# Editing a minibinder against a Microbulbifer hemerythrin domain-containing protein

Target, a hemerythrin domain-containing protein from Microbulbifer: MNTIYRQLCCDHKQMQQLLNAFEQLLLDLFGRTDRDPSTLSLILDALDYLSVYPDQYHHPIEDLIFARLLTKPIHDKKSIYEAQMQHEQIALNTKHMCALFYAIANDATVERRVLQGACTSFLKLQRSHMNLENTAIFPQIEQYLDLSDWITIQKQVNELNTKYFDHSIRKIYESLHEHLTQAKAPEQALA

Starting minibinder: MTLEELQRELAKFLAFLERVRKRYGSSDRPDGPDPDYIYATPADYFYLLPRYARRLRWLFAAARR

This is the structural model for those sequences.
């Protein structure tokens, strides 16, 4: 298994864990009893991750692979075009989520119904997008990309890393993910 | 990220501190859950202030690139 592809699969598993933890924070926020006062802060930390890591470190690599797949005689190009469009939708939807929650953190008041609707739509989009990639696109990566394709992709990824990626910033977001998933997943599952 | 972006984020943080200072002790927002609205409570601020400091640290690291 190619190392770049393995990292993408790992990113999806880590994203599933984060989205589950994030959903539990949202359930606490919308509860009818007093919420944990750390919940809003942790929601903002999750959104900091969600607004940066997919768009800066995951989707650009996927898009290079998708472009290579589209040069192959694959049977399902429509799913690839849909996933590319969803990368744009996720970026905009996550910005909207950040705008709402940062406004709350800056002393604004938001209608519960409006915020709940935005959160429900956000989770649905994120989970639907990963499901599309995992079930319709990643199997085509395994079937149609060979060693010469991965050599080309590796060169393209190296150029991205030189121009656009900061490994020290990436490590900060990786640590944030670990903090968020360790703090919520085991306790929330047992409660 | 540029130094100008970091300076703008610092200004946002200082403005946030001033809003918190002005709101401290206000009784116009009860602490308990509200059936129609979501807003930050006084207890939330104990966790929000350290978070802003972490965000500035991340932005400062990015500006050093």
């Amino acid at each position: 298994m190619n190392t770049i592809y393995r990292q993408l699969c790992c990113d999806h598993k880590q994203m599933q864990q984060l989205l589950n933890a994030f959903e539990q924070l949202l359930l606490d926020l919308f509860g009818r009893t007093d919420r944990d006062p750390s919940t809003l802060s942790l929601i903002l930390d999750a959104l900091d991750y969600l607004s940066v890591y997919p768009d800066q470190y995951h989707h650009p690599i996927e898009d290079l692979i998708f472009a290579r797949l589209l040069t192959k005689p694959i049977h399902d190009k429509k799913s690839i075009y849909e996933a590319q469009m969803q990368h744009e939708q996720i970026a905009l939807n996550t910005k909207h989520m950040c705008a709402l929650f940062y406004a709350i953190a800056n002393d604004a008041t938001v209608e519960r119904r409006v915020l709940q609707g935005a959160c429900t739509s956000f989770l649905k989009l994120q989970r639907s997008h990963m499901n599309l990639e995992n079930t319709a696109i990643f199997p085509q990566i395994e079937q149609y990309l060979d060693l010469s394709d991965w050599i080309t992709i590796q060169k393209q990824v190296n150029e991205l890393n030189t121009k656009y990626f900061d490994h020290s910033i990436r490590k900060i977001y990786e640590s944030l993910h670990e903090h968020l998933t360790q703090a919520k997943a085991p306790e929330q599952a047992l409660a | 990220m540029t130094l100008e972006e970091l300076q703008r984020e610092l200004a946002k943080f200082l403005a946030f501190l001033e809003r918190v200072r002005k709101r401290y002790g206000s009784s116009d927002r009860p602490d308990g859950p509200d059936p129609d609205y979501i807003y930050a409570t006084p207890a939330d601020y104990f966790y929000l202030l350290p978070r802003y400091a972490r965000r500035l640290r991340w932005l400062f690291a990015a500006a050093r690139r």

All structures and binding effects described here were computed, and none has been tested experimentally.

## Round 1: L48S + R55Q

L48S + R55Q was expected to give a weaker binder than the starting design, which remained the working design. In the binder's second helix, Leu48 had rested against target Leu40, Ser41 and Ala105, while Arg55 paired with target Asp48. The variant had no reliable pose, possibly because it gave up both hydrophobic bulk and positive charge.

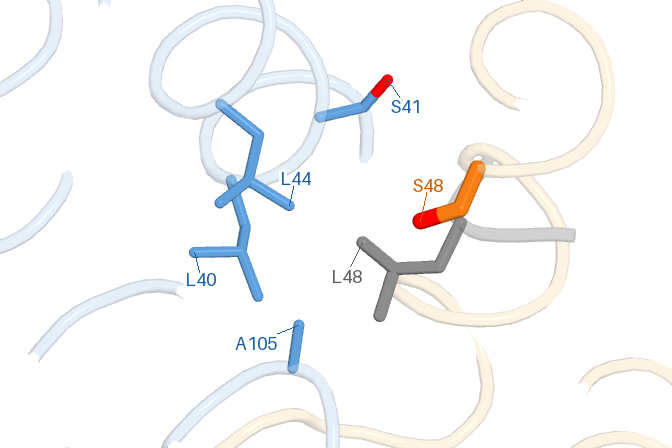
L48S (old side chain gray, new orange) beside target Leu40, Ser41, Leu44 and Ala105 (blue). Only one of the repeated predictions is pictured each time, with dashes for its possible hydrogen bonds; the description keeps to bonds found in a majority of the models.

## Round 2: T41L + D44E + Y47H

With T41L + D44E + Y47H, a much weaker binder was expected, and the edits were dropped. Binder loop residue Thr41 had grazed target Arg35, Asp44 had formed a salt bridge with that arginine, and Tyr47 had lain against target Pro37 and Ser38. The variant could not be placed reliably, leaving the cause unresolved.

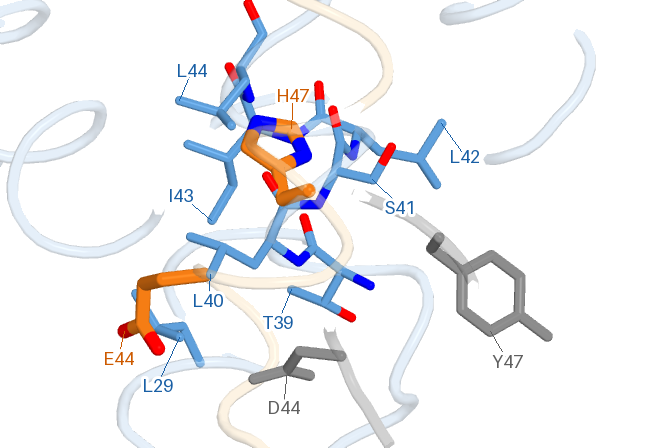
Y47H and D44E, superposed on the earlier pose, with target Leu40, Ser41 and Leu44.

## Round 3: Y37H + Y47H + W58L

Y37H + Y47H + W58L left predicted binding about the same and was not adopted. Both histidines preserved the tyrosines' packing, His37 on target Thr109 and Glu111 and His47 on target Pro37 and Ser38, suggesting that smaller rings sufficed. Binder Leu58 lost tryptophan's contact with target Ile172, and binder Arg55 disengaged, at no evident net cost.

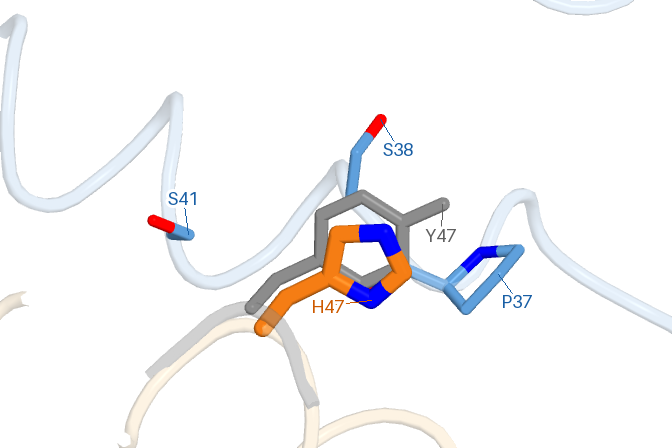
Y47H with target Pro37, Ser38 and Ser41.

## Round 4: Y37H + Y47H + R51H

The Y37H + Y47H + R51H variant was expected to be a comparable binder, so the working design stood. In the second helix, His51 gave up arginine's salt bridges to target Asp45 and Asp48 but hydrogen-bonded to target Asp45 and Tyr102, which may have compensated. Binder His47 kept its contacts, while His37 retained only target Thr109.

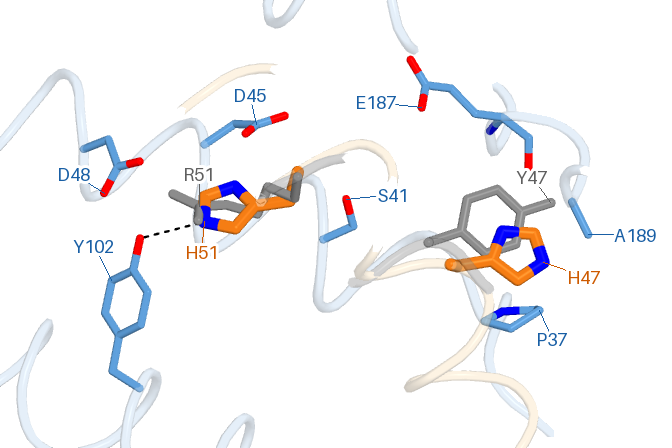
R51H and Y47H with target Pro37, Ser41, Asp45, Asp48 and Tyr102.

## Round 5: R19Y + D34L + D36E

R19Y + D34L + D36E was expected to make a much weaker binder and was discarded. Arg19, in the binder's first helix, had hydrogen-bonded to target Asn106, and its loop residues Asp34 and Asp36 had bound target Arg112 through their backbones. No dependable pose emerged; replacing the aspartates may have altered the loop's shape.

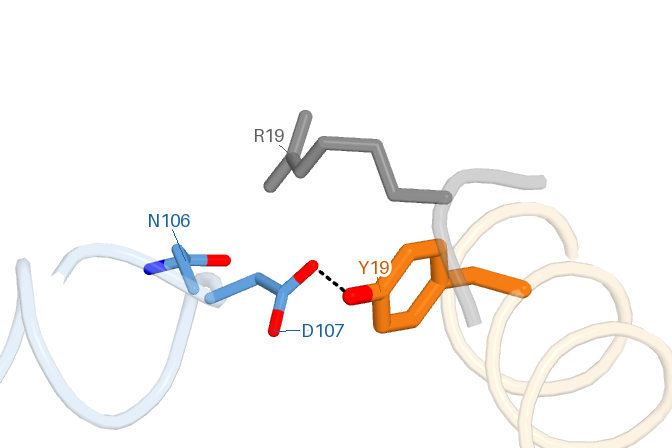
R19Y with target Asn106 and Asp107.

## Round 6: D36P + Y47W

For D36P + Y47W, the expectation was a much weaker binder, and neither edit was kept. The pose became uncertain. Proline lacks an amide hydrogen and restricts the chain, potentially disrupting binder Asp36's backbone bond to target Arg112. Tryptophan also added bulk beside target Pro37 and Ser38.

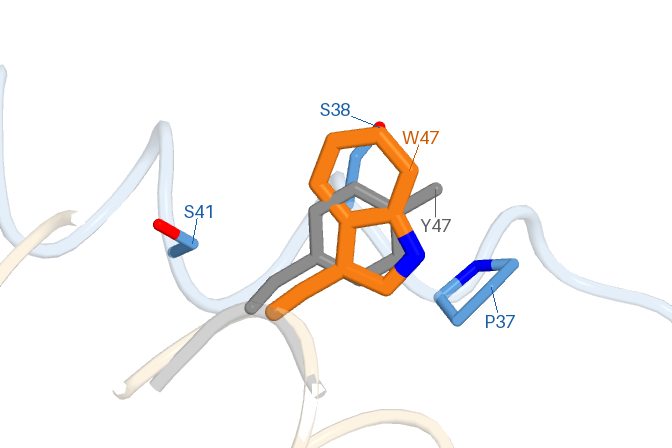
Y47W with target Pro37, Ser38 and Ser41.

## Round 7: R23A + D44P

R23A + D44P was set aside as a predicted weaker binder. It removed two salt bridges, from binder Arg23 in the first helix to target Asp107 and from binder Asp44 to target Arg35. Either loss could explain the absence of a convincing pose.

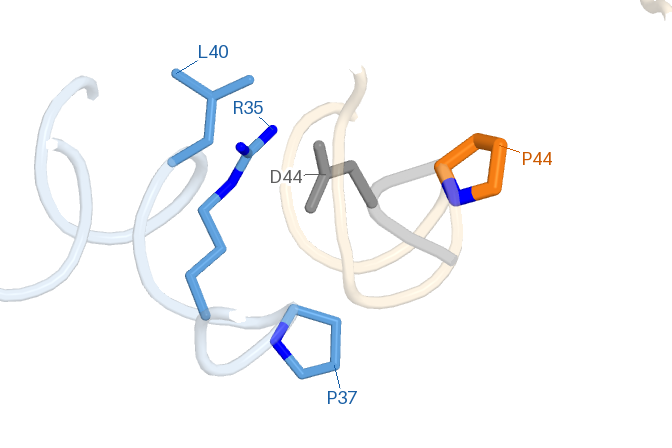
D44P, superposed on the earlier pose, with target Arg35, Pro37 and Leu40.

## Round 8: R29N + L48W

R29N + L48W was expected to yield a much weaker binder and went no further. Binder loop residue Arg29 had engaged target Asp107 and Thr109, and asparagine lacked its reach and charge. Tryptophan may also have crowded target Leu40 and Ala105, but the unreliable pose could not confirm this.

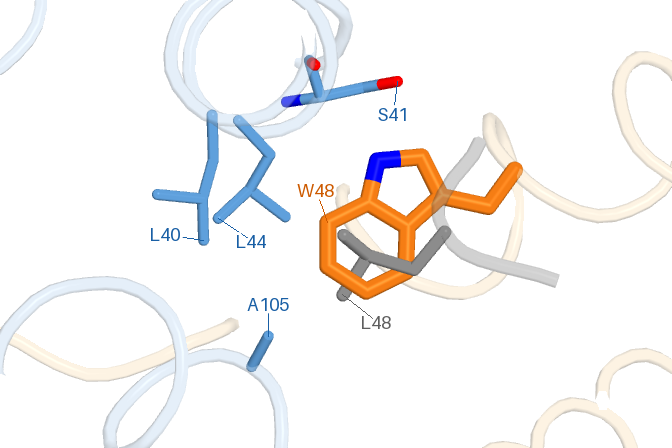
L48W with target Leu40, Ser41, Leu44 and Ala105.

## Round 9: F16S + D44E + R51H

F16S + D44E + R51H was expected to produce a stronger binder and became the working design. Binder Ser16 lost phenylalanine's contact with target Asn106. The longer Glu44 kept the salt bridge to target Arg35 and shifted its packing from target Leu40 to Pro37, while His51 hydrogen-bonded to target Asp45 and Tyr102.

Binder Arg19 also gained a bond to the target Ala105 backbone, and binder Tyr52 settled against target Tyr102. The gain may have reflected this broader repacking, since no edit was tested alone.

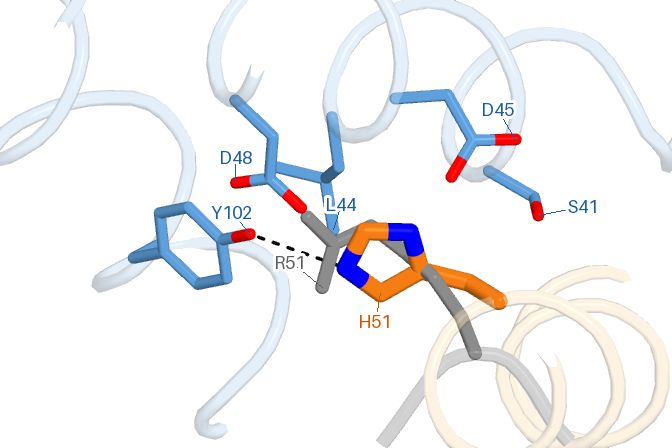
R51H with target Ser41, Leu44, Asp45, Asp48 and Tyr102.

## Round 10: D34R + H51F

D34R + H51F was rejected, being expected to give a much weaker binder than the new working design. Binder Arg34 lost the backbone bond to target Arg112, perhaps through charge repulsion. Binder Phe51 packed more widely than histidine but could not hydrogen-bond to target Asp45 or Tyr102, a seemingly poor trade beside acidic residues.

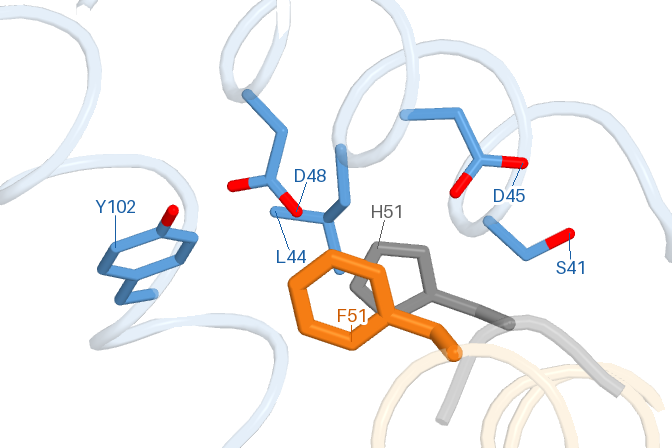
H51F with target Leu44, Asp45, Asp48 and Tyr102.

## Round 11: E44D + Y52M + R55K

A variant carrying E44D + Y52M + R55K was expected to be a much weaker binder and was not retained. Binder Asp44 and Lys55 preserved the salt bridges to target Arg35 and Asp48. However, Asp44 no longer packed against target Pro37, and binder Met52 lost tyrosine's contact with target Tyr102. Conserving charge was apparently insufficient.

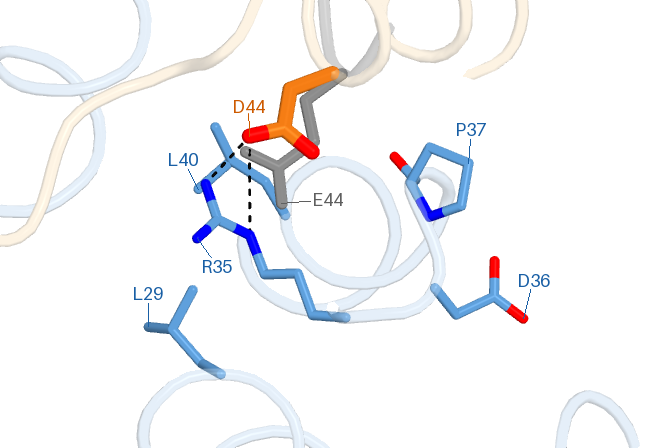
E44D with target Arg35, Pro37 and Leu40.

## Round 12: Y52F + A62P + R65M

Y52F + A62P + R65M pointed to a weaker binder in the modeling, leaving the working design unchanged. Binder Phe52 lost contact with target Tyr102, hinting that the hydroxyl helped position the ring. Near the binder's C-terminus, Pro62 may have strained the helix, and Met65 lost a marginal contact with target Ser168.

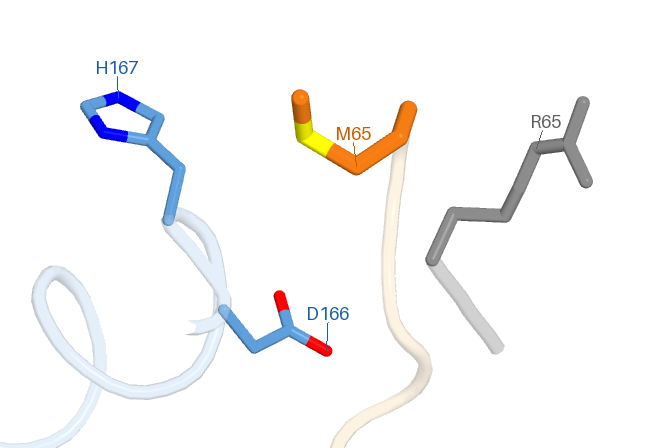
R65M, with the old binder superposed on the new pose, near target Asp166 and His167.

## Round 13: I38V + E44L + R55V

Together, I38V + E44L + R55V were expected to make a much weaker binder and were abandoned. Binder loop residue Ile38 had nestled among target Leu29, Phe30, Arg112 and Leu115. Valine offered less bulk there, and the other edits removed the charges facing target Arg35 and Asp48. No credible pose remained.

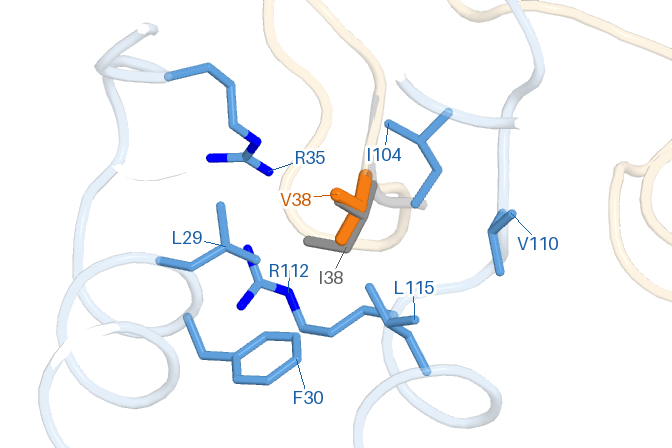
I38V with target Leu29, Phe30, Arg112 and Leu115.

## Round 14: A40T + L48Y

With A40T + L48Y, a much stronger binder was expected, and both edits entered the working design. In the binder's loop, Thr40 replaced alanine's glancing contacts with a hydrogen bond to the target Ile104 backbone. Binder Tyr48 kept leucine's packing on target Leu40, Ser41 and Ala105 and extended it to Leu44. The added polar anchor and fuller packing could each have contributed.

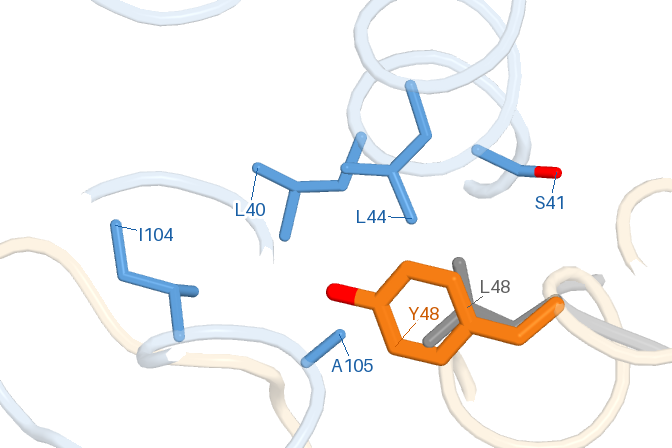
L48Y with target Leu40, Ser41, Leu44, Ile104 and Ala105.

## Round 15: P35D + Y47H

P35D + Y47H was expected to be neither a stronger nor a weaker binder and was not taken forward. Binder Asp35 exchanged proline's backbone bond to target Arg112 for a salt bridge with target Arg32, perhaps an even trade. Binder His47 again reproduced tyrosine's contacts.

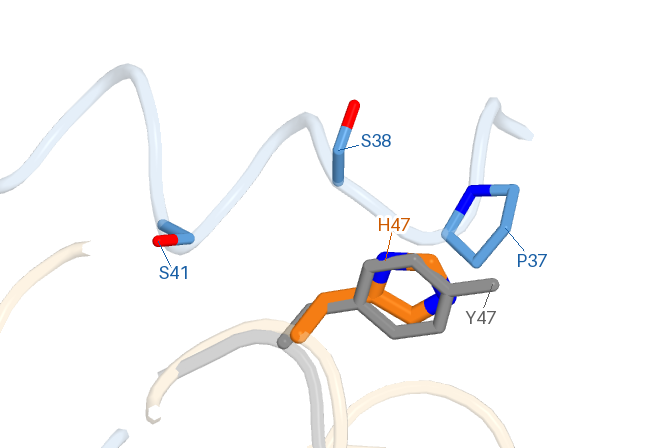
Y47H with target Pro37, Ser38 and Ser41.

## Round 16: Y37H + Y39F + Y52F

Y37H + Y39F + Y52F was expected to result in a much weaker binder and was dropped. Binder Tyr37 and Tyr39 had lain against target Thr109, and Tyr52 against target Tyr102. The variant had no trustworthy pose. Y37H had been tolerated earlier and Y52F had accompanied a predicted decline, but neither was isolated.

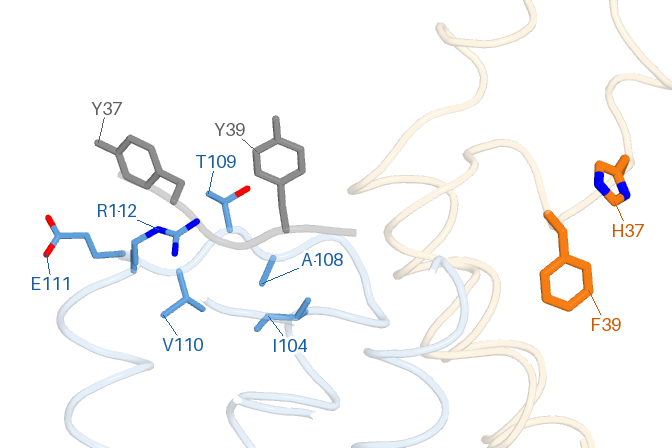
Y39F and Y37H, superposed on the earlier pose, with target Thr109, Val110 and Glu111.

## Round 17: Y37H + T41L

Combining Y37H + T41L gave what was expected to be a much weaker binder, so the working design stayed. As in round 2, a variant containing T41L lacked a reliable pose. Binder Thr41's faint contact with target Arg35 hardly explained this; it may have supported the loop's conformation, although Y37H could also have mattered.

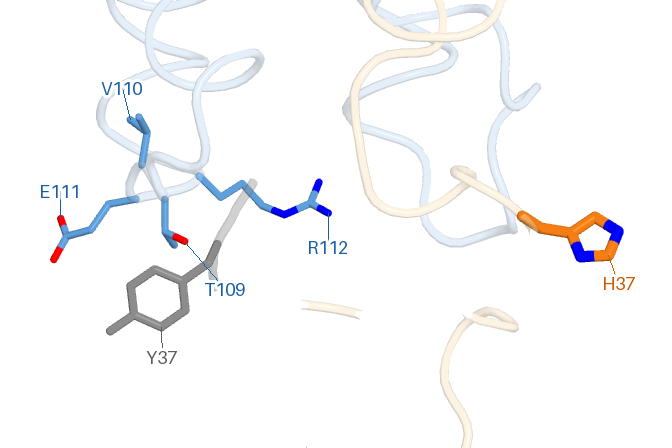
Y37H, superposed on the earlier pose, with target Thr109, Val110, Glu111 and Arg112.

## Round 18: I38L + E44D + R54K

For I38L + E44D + R54K, modeling indicated a much weaker binder, and the edits were discarded. Leucine changed the branching at the binder's hydrophobic contact with target Leu29 and Phe30, aspartate shortened its reach toward target Arg35, and lysine replaced an arginine paired with target Asp45. Each was chemically conservative, yet together they left the pose uncertain.

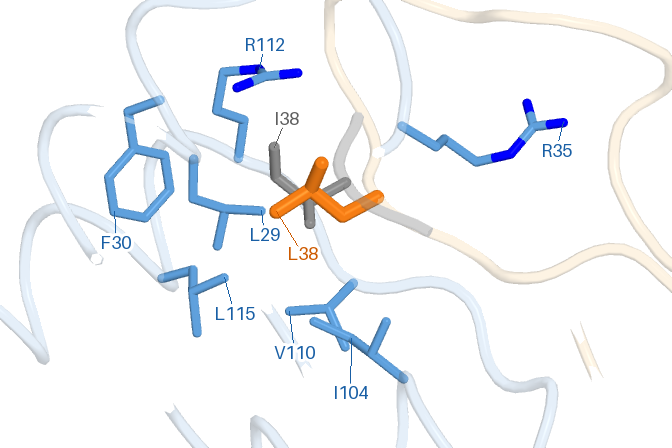
I38L with target Leu29, Phe30, Arg112 and Leu115.

## Final design and target preferences

The best design came from round 14 and carried F16S + A40T + D44E + L48Y + R51H. It had a confidently modeled interface and was expected to be a much stronger binder than the starting design.

Final sequence: MTLEELQRELAKFLASLERVRKRYGSSDRPDGPDPDYIYTTPAEYFYYLPHYARRLRWLFAAARR

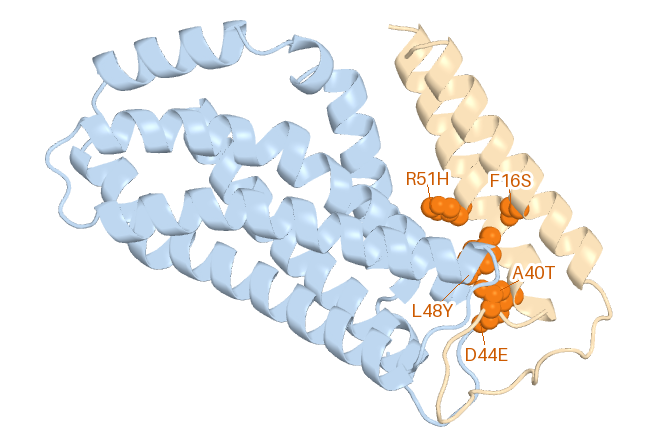
The final complex, with the target pale blue, the binder pale orange and side chains differing from the start as orange spheres.

The predictions favored a binder loop that bonded through its backbone to target Arg35, Val110 and Arg112, with Ile38 against target Leu29, Phe30 and Leu115 and Thr40 bonded to target Ile104. In the second helix, they favored Glu44 opposite target Arg35, Tyr48 over target Leu40, Leu44 and Ala105, a hydrogen-bonding His51 near target Asp45 and Tyr102, and Tyr52 against Tyr102. Binder Arg23, Arg54 and Arg55 complemented target Asp107, Asp45 and Asp48, respectively. Binder position 47 could accept histidine.

Because edits were always combined, the cautions remained tentative. The predictions disfavored variants that replaced binder Asp34, Asp36, Ile38, Thr41 or Tyr52, shortened Glu44, introduced proline, or placed serine or tryptophan at position 48 or phenylalanine at position 51.